Researcher: The target is a blue (type 1) copper domain-containing protein from Chloroflexota.

Target sequence: MATFEERVSPQTTRRRLVCGAGITMASLGVLPLLQACGDGKARVSDDGNRVIEMNDQMQFAPAHLTIRVGQTVTWRNAGAMVHTSTCDPASAQRREHAVFPDEAKPWDSGLIRKGESWSRSFDIPGEYTYFCIPHEAGGMIGSLSVEE

Starting minibinder: DEEKLKRYKRKDKLFQRMLDALEKKKKKYTKKKARKILKLILDLFRELIDEGKSEEWFEKKFDEIMNQ

The two are predicted to dock like this:
Amino acid sequence: MATFEERVSPQTTRRRLVCGAGITMASLGVLPLLQACGDGKARVSDDGNRVIEMNDQMQFAPAHLTIRVGQTVTWRNAGAMVHTSTCDPASAQRREHAVFPDEAKPWDSGLIRKGESWSRSFDIPGEYTYFCIPHEAGGMIGSLSVEE
Amino acid sequence: DEEKLKRYKRKDKLFQRMLDALEKKKKKYTKKKARKILKLILDLFRELIDEGKSEEWFEKKFDEIMNQ
Repeated sequence: MATFEERVSPQTTRRRLVCGAGITMASLGVLPLLQACGDGKARVSDDGNRVIEMNDQMQFAPAHLTIRVGQTVTWRNAGAMVHTSTCDPASAQRREHAVFPDEAKPWDSGLIRKGESWSRSFDIPGEYTYFCIPHEAGGMIGSLSVEE
Repeated sequence: DEEKLKRYKRKDKLFQRMLDALEKKKKKYTKKKARKILKLILDLFRELIDEGKSEEWFEKKFDEIMNQ
């Protein structure tokens, strides 16, 4: 089971934080702070880059990630299964698994083996849905929201 | 549910062995041919998962691809 259940409402501000840190309302505003697994969010690299892990449960972790325009996402294979990060309708068994904004381009990482990583920067705001080619039928689907 | 996941994982291990075999021969191919073969193997794996084909069928089809 993915342990990135969270939750508390996101309260994004102009910060780069993934989830609602720094809500100072103190009243009901101690809401939601959900983090993947232990903390409810993707691992952050040195420059605020986001890490999505791919595992032997055929999951992207987190399955849904919100980032800002210009940020880089790194997919890292934390397991032994071979994975891809693919947003390409020509490769999808179902069209709803490969969705991206009109101005954006499709992608396909190729094979990402145990311990390997692949990265992509996102400059076009909008909603993306992507999948793992060998594990699409197993439900290995992810999504990104890219905000301005 | 658990049994379904075990069957999927067994088929996935077979798939990984086929990818390893391709990797050993990959240096003998052009980049274009290697990508074509990889796509064929991926398509076969999807059939193995979706169509209820046997693992023996999958191995036979893989051998046919690699001997071309």

All structures and binding outcomes here come from prediction, not measurement.

What happens with L42->I and R46->Y, both in the binder's second helix?

Modeller: L42 rests on target I133. R46 hydrogen-bonds to the backbone of target S91 and I133, packs against Q93 and I133, and forms a salt bridge with E136. Predicted affinity decreases sharply. I42 still touches I133, but Y46 instead contacts A137 and the P134 backbone. Binder D12 also loses its hydrogen bond to target H135, and binder F45 leaves P134. Losing arginine's charge and bonds is a likely cause, though the two mutations aren't separated here.

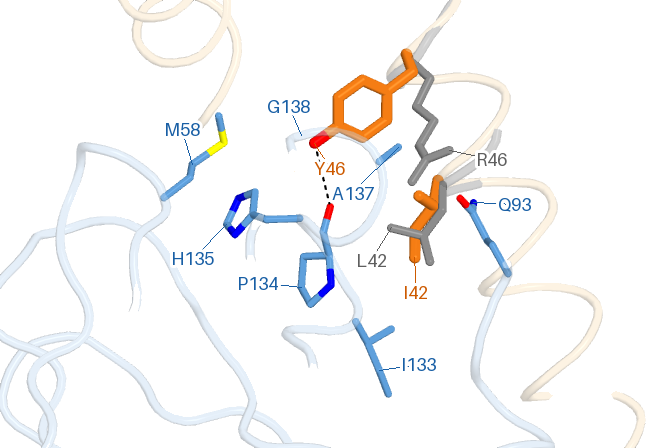
R46->Y and L42->I near target I133, P134 and A137, with the old binder laid onto the new pose, old side chains gray, new ones orange and target residues blue. Dashes in these pictures mark polar contacts in a single prediction; some don't hold up in repeat predictions, and the text doesn't count them.

Researcher: What about Q16->N in the first helix, with W57->H in the third?

Modeller: Q16 lies against target V82, while W57 has no lasting target contact. This mutant comes out ahead in the prediction and becomes the working design. N16 hydrogen-bonds to target R113 and the A80 backbone, while binder L5 and F15 gain packing on target M58 and V82, respectively. The shorter amide may sit better among these polar partners, but H57 could also contribute.

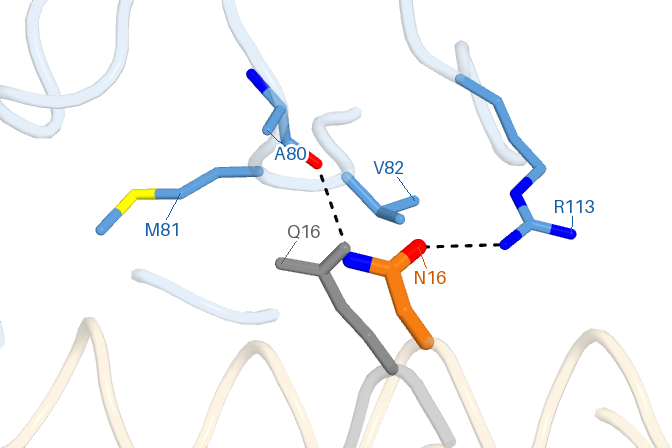
Q16->N beside target A80, V82 and R113.

Researcher: Suppose we combine K9->Q, D12->W and R46->Y?

Modeller: In the first helix, K9 and D12 touch target M81, and D12 also packs against and hydrogen-bonds to H135. R46 holds its salt bridge to target E136. The mutant is far less likely to bind, by the model, and finds no reliable placement. Aromatic rings replace charged, bonding side chains on both helices, which may be too disruptive, but I can't apportion the blame.

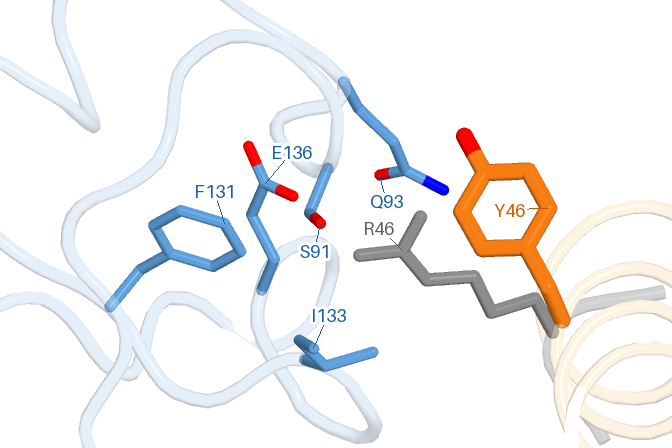
R46->Y near target S91, Q93, I133 and E136, with the mutant laid onto the earlier design's pose.

Researcher: And F45->Y alone?

Modeller: F45, in the second helix, packs against target P134 and H135. The modelled interaction gets weaker. Y45 keeps P134 but loses H135. The added hydroxyl gains no bond to the target and may push the ring out of position.

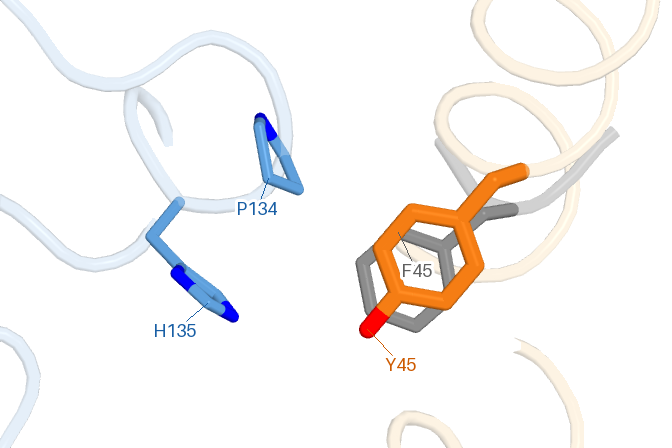
F45->Y beside target P134 and H135.

Researcher: How does F45->R compare?

Modeller: It replaces the same ring on target P134 and H135, and falls far behind the working design in the prediction. The model can't settle on a bound arrangement. Together with tyrosine, this suggests the spot prefers a nonpolar side chain and tolerates a charge especially poorly.

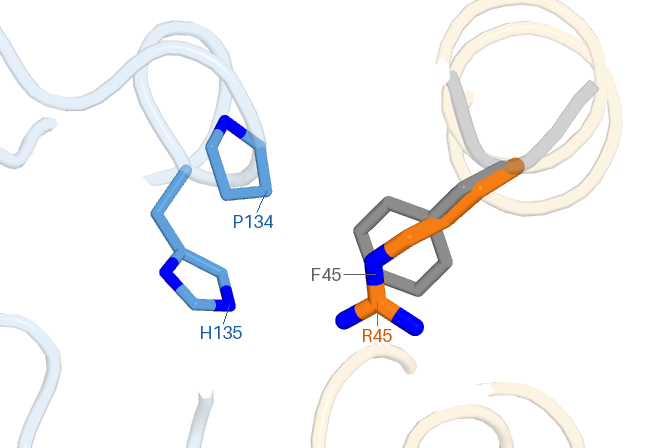
F45->R near target P134 and H135, with the mutant laid onto the earlier design's pose.

Researcher: What do L5->M, F15->L and E51->S do together?

Modeller: In the first helix, L5 touches target Q57 and M58, and F15 touches V82 and P134. E51, in the second, makes no consistent target contact. Predicted affinity increases, so all three are carried forward. M5 keeps the same partners, L15 keeps only V82, and binder K9 loosens from target M81. Flexible methionine and smaller leucine might let the helix seat better, but the contacts don't explain the gain or single out a mutation.

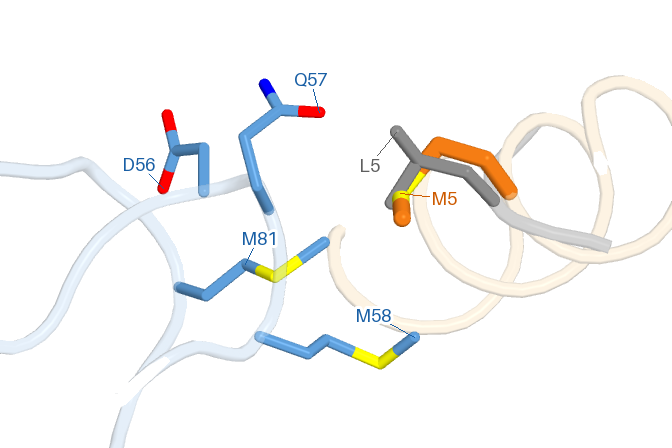
L5->M beside target Q57 and M58.

Researcher: How about K9->R with R46->E?

Modeller: K9 now only grazes target D56, Q57 and M81, while R46 bonds to E136 and the S91 and I133 backbone. The modelled interaction gets much weaker. R9 gains a hydrogen bond to target Q57, but E46 merely brushes P134 and A137. Binder D12 loses its bond to target H135, and binder N16 its bond to A80 and its backbone bond to R113. Putting a negative charge near target E136 is the likeliest problem.

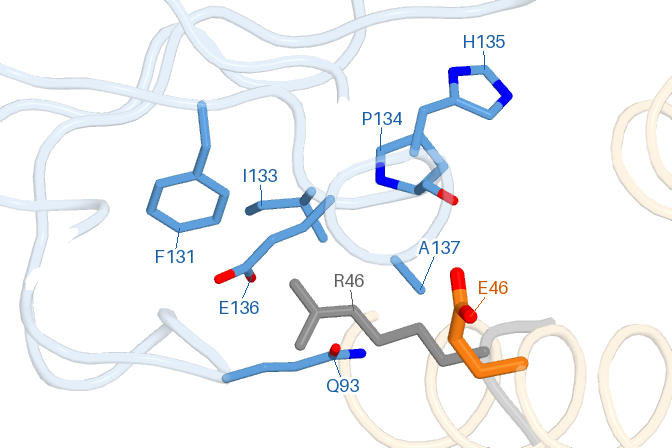
R46->E near target P134, E136 and A137.

Researcher: What if D12->T is paired with D50->T?

Modeller: D12 sits against target M81 and H135, hydrogen-bonding to the histidine. D50, in the second helix, just skims target Q93 and A137. Predicted affinity decreases greatly, and no dependable pose emerges. Threonine is branched and uncharged, so it may not reproduce aspartate's bond to H135, though T50 can't be excluded as a cause.

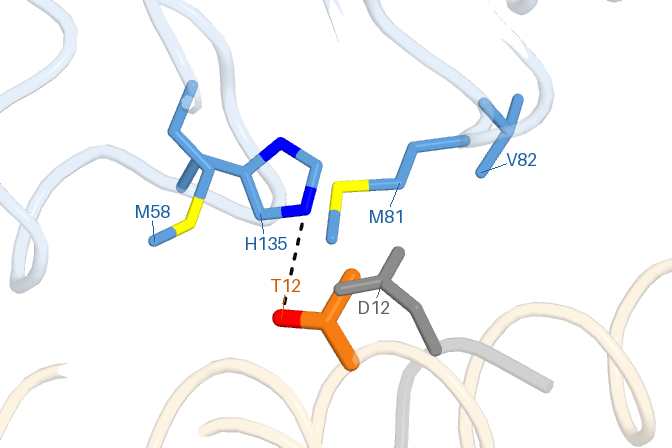
D12->T near target M81, V82 and H135.

Researcher: Take Y8->D, D12->H and N16->W, along one face of the first helix.

Modeller: Y8 packs on target M58, H135 and G138 and hydrogen-bonds to the G138 backbone. D12 bonds to target H135, and N16 to A80 and R113. This mutant comes out far behind in the prediction, with its position on the target uncertain. Removing the tyrosine ring while enlarging both small polar residues probably spoils the fit, but no single mutation is isolated.

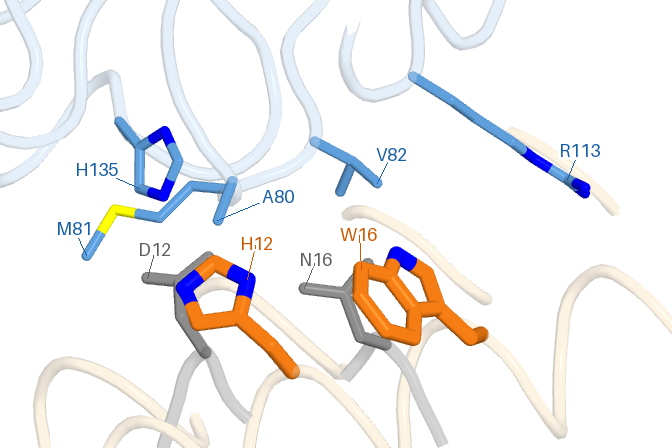
N16->W and D12->H near target A80, M81, R113 and H135.

Researcher: What does R46->Y do by itself?

Modeller: R46 spans target S91, Q93, I133 and E136. With tyrosine there, the binder is much less likely to bind, by the model, and has no trustworthy pose. So this mutation suffices for a large loss. Like glutamate, tyrosine lacks the long, positively charged side chain that apparently lets arginine reach both E136 and the target backbone.

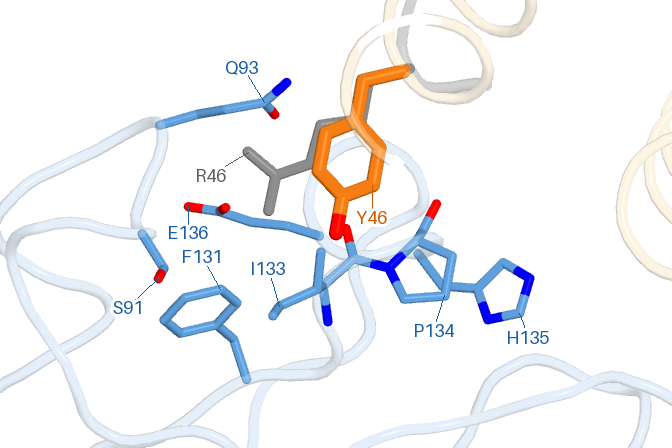
R46->Y near target S91, I133 and E136, with the mutant laid onto the earlier design's pose.

Researcher: And L48->V?

Modeller: L48 is in the second helix, with no steady hold on the target. The modelled interaction gets stronger, and V48 joins the working design. It doesn't engage the target either, but binder F45, about a turn away, recovers its packing on target H135. The smaller side chain may adjust the binder's own packing and so position that ring better.

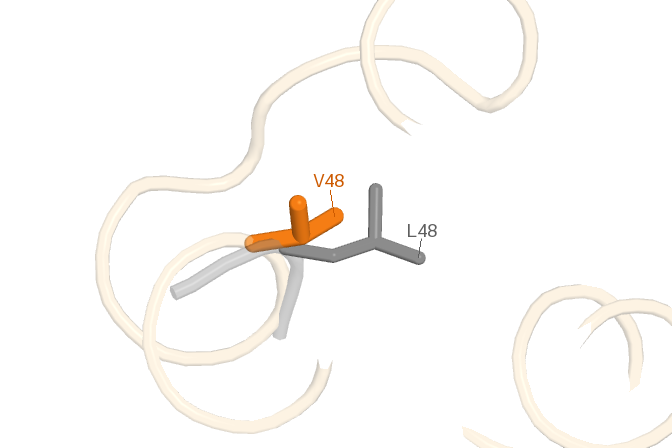
L48->V, with no target residue close enough to draw.

Researcher: What happens with I49->G and G52->K?

Modeller: I49 is late in the second helix and G52 is in the following loop, and neither makes lasting target contact. Predicted affinity decreases steeply. The new residues stay off the target too, but the binder shifts. Its D12 bonds to the target's V82 backbone, and its L19 and E23 engage target R113. Meanwhile, binder D12, L38 and R46 lose packing on target H135, L111 and I133, respectively. Glycine tends to destabilize helices yet suits tight turns, so either mutation could distort the scaffold.

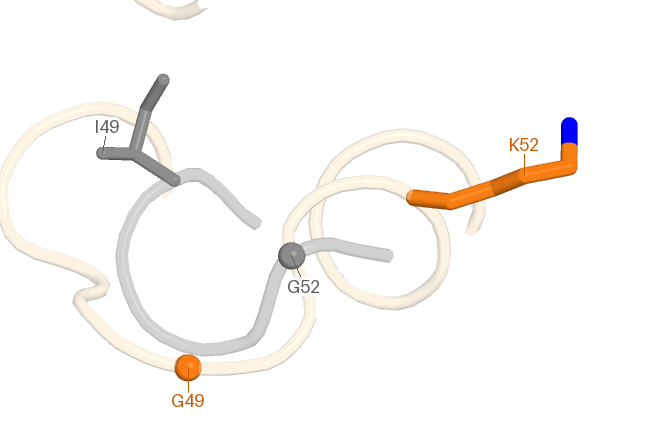
I49->G and G52->K, with the old binder laid onto the new pose and no target residue close enough to draw.

Researcher: And if I49->G comes with R10->K instead?

Modeller: R10, in the first helix, has no regular target partner, just like I49. This mutant comes out behind in the prediction. Neither replacement gains a partner, but binder L42 moves from target I133 to L111, and binder L19 picks up R113. R10->K preserves the charge, so I suspect the glycine more.

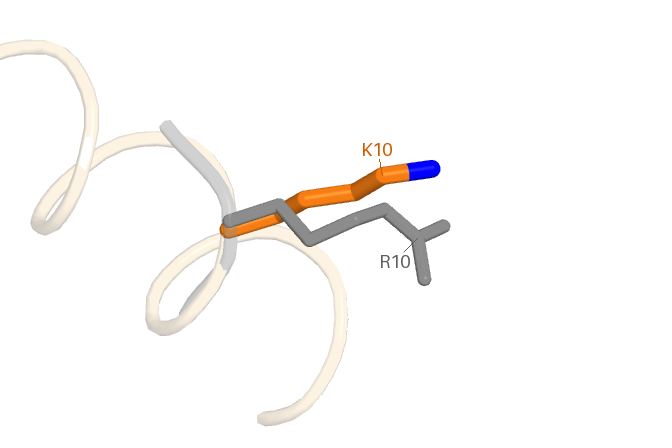
R10->K, with no target residue close enough to draw.

Researcher: What about K24->F and I41->V?

Modeller: They sit in the first and second helices, and neither has a steady target contact. Predicted affinity is essentially unchanged, so the working design stays. F24 and V41 remain off the interface, which probably explains why the pair is tolerated.

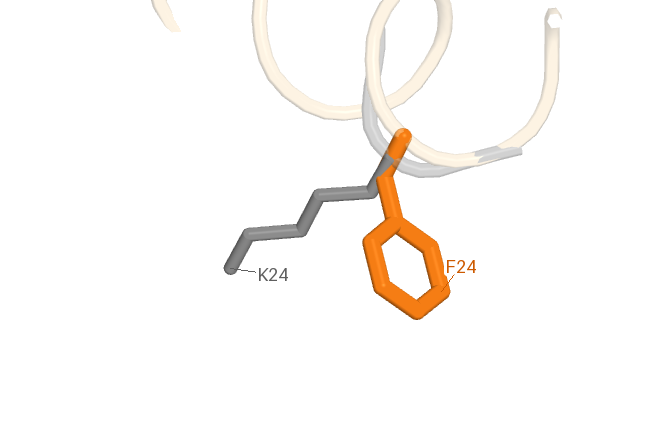
K24->F, with no target residue close enough to draw.

Researcher: How does I49->G fare alone?

Modeller: I49 makes no sustained contact with the target, yet the modelled interaction gets weaker. Binder L42 again trades target I133 for L111, so the glycine is enough to cause that slip. Isoleucine probably supports the helix that presents L42. The larger loss with G52->K suggests that the loop mutation adds a penalty.

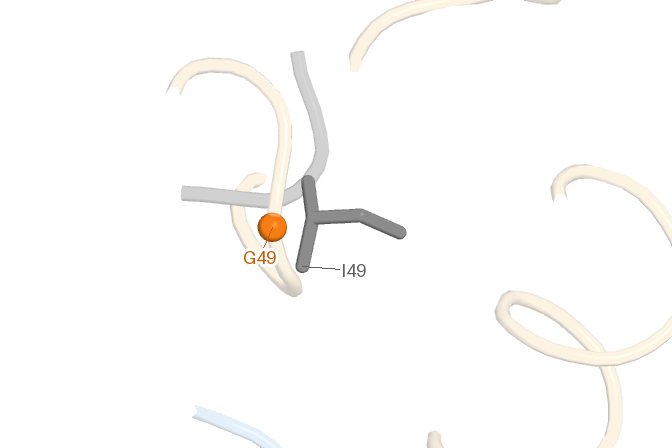
I49->G, with no target residue close enough to draw.

Researcher: Suppose F45->Y is combined with S54->G?

Modeller: F45 lies on target P134 and H135, while S54, in the loop before the third helix, is off the interface. The mutant is far less likely to bind, by the model. Y45 again keeps only P134. The drop exceeds that for tyrosine alone, perhaps because glycine loosens the loop, although the working design has changed since then.

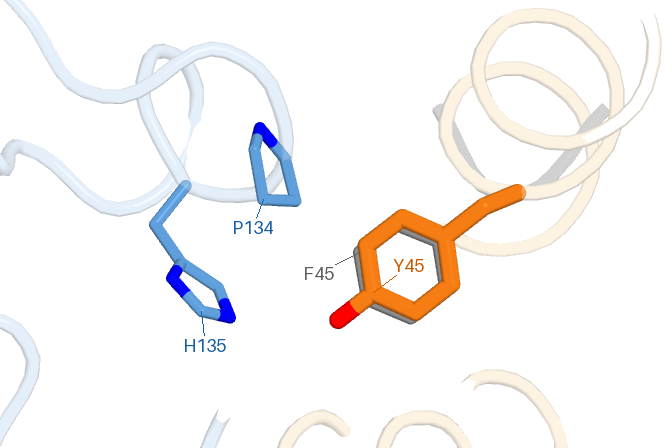
F45->Y beside target P134 and H135.

Researcher: And S54->G with L40->Y and F58->L?

Modeller: L40 is in the binder's second helix and F58 in its third. Like S54, they have no persistent target contact. Predicted affinity decreases markedly. The replacements gain no target partners, and binder F45 loses target H135. Altered packing within the binder may displace that ring. S54->G appears in both this mutant and the previous one, but is never tested alone.

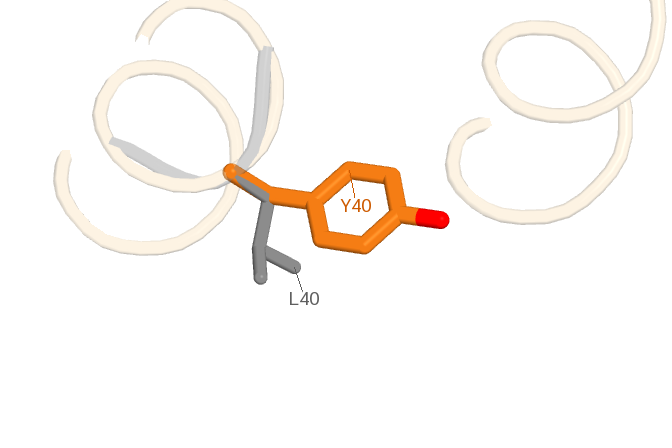
L40->Y, with no target residue close enough to draw.

Researcher: Which design is best overall?

Modeller: The one carrying L5->M, F15->L, Q16->N, L48->V, E51->S and W57->H. It comes out far ahead of the start in the prediction, with a confidently modelled interface.

Final sequence: DEEKMKRYKRKDKLLNRMLDALEKKKKKYTKKKARKILKLILDLFREVIDSGKSEEHFEKKFDEIMNQ

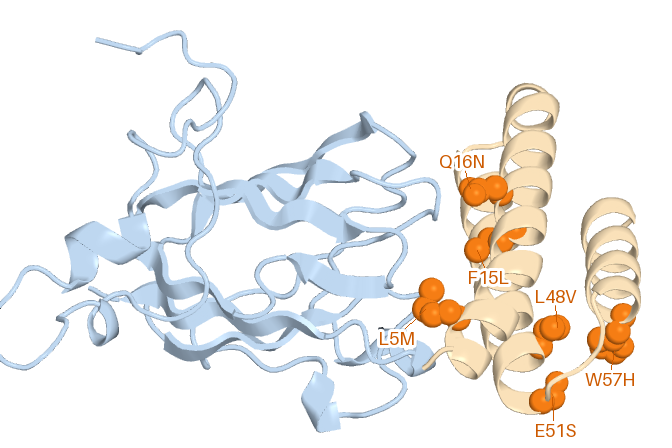
The final complex, with the target pale blue, the binder pale orange and side chains that differ from the start as orange spheres.

Researcher: So what does this target want from a binder?

Modeller: The predictions favor two helices meeting the target around its loop from I133 to H135. The clearest preferences are on the second helix: arginine at 46, pairing with target E136 and the S91 backbone, and a nonpolar phenylalanine at 45, against P134 and H135. Binder L38 and L42 add hydrophobic packing on target L111 and I133.

On the first helix, the favored design uses small polar side chains at 12 and 16, with aspartate bonding to target H135 and asparagine to A80 and R113. Binder M5 and Y8 cover target M58, binder K4 and Y8 bond to the G138 backbone, binder L15 and L19 cover V82, and binder D20 pairs with R113. Evidence for these positions is less direct, coming from combined mutations or contacts alone.

Behind the interface, the predictions favor valine at 48 and isoleucine at 49. They argue against tyrosine or arginine at 45, tyrosine at 46 and glycine at 49, and, less conclusively, against glutamate at 46, replacing D12 or altering the loop at 52 and 54.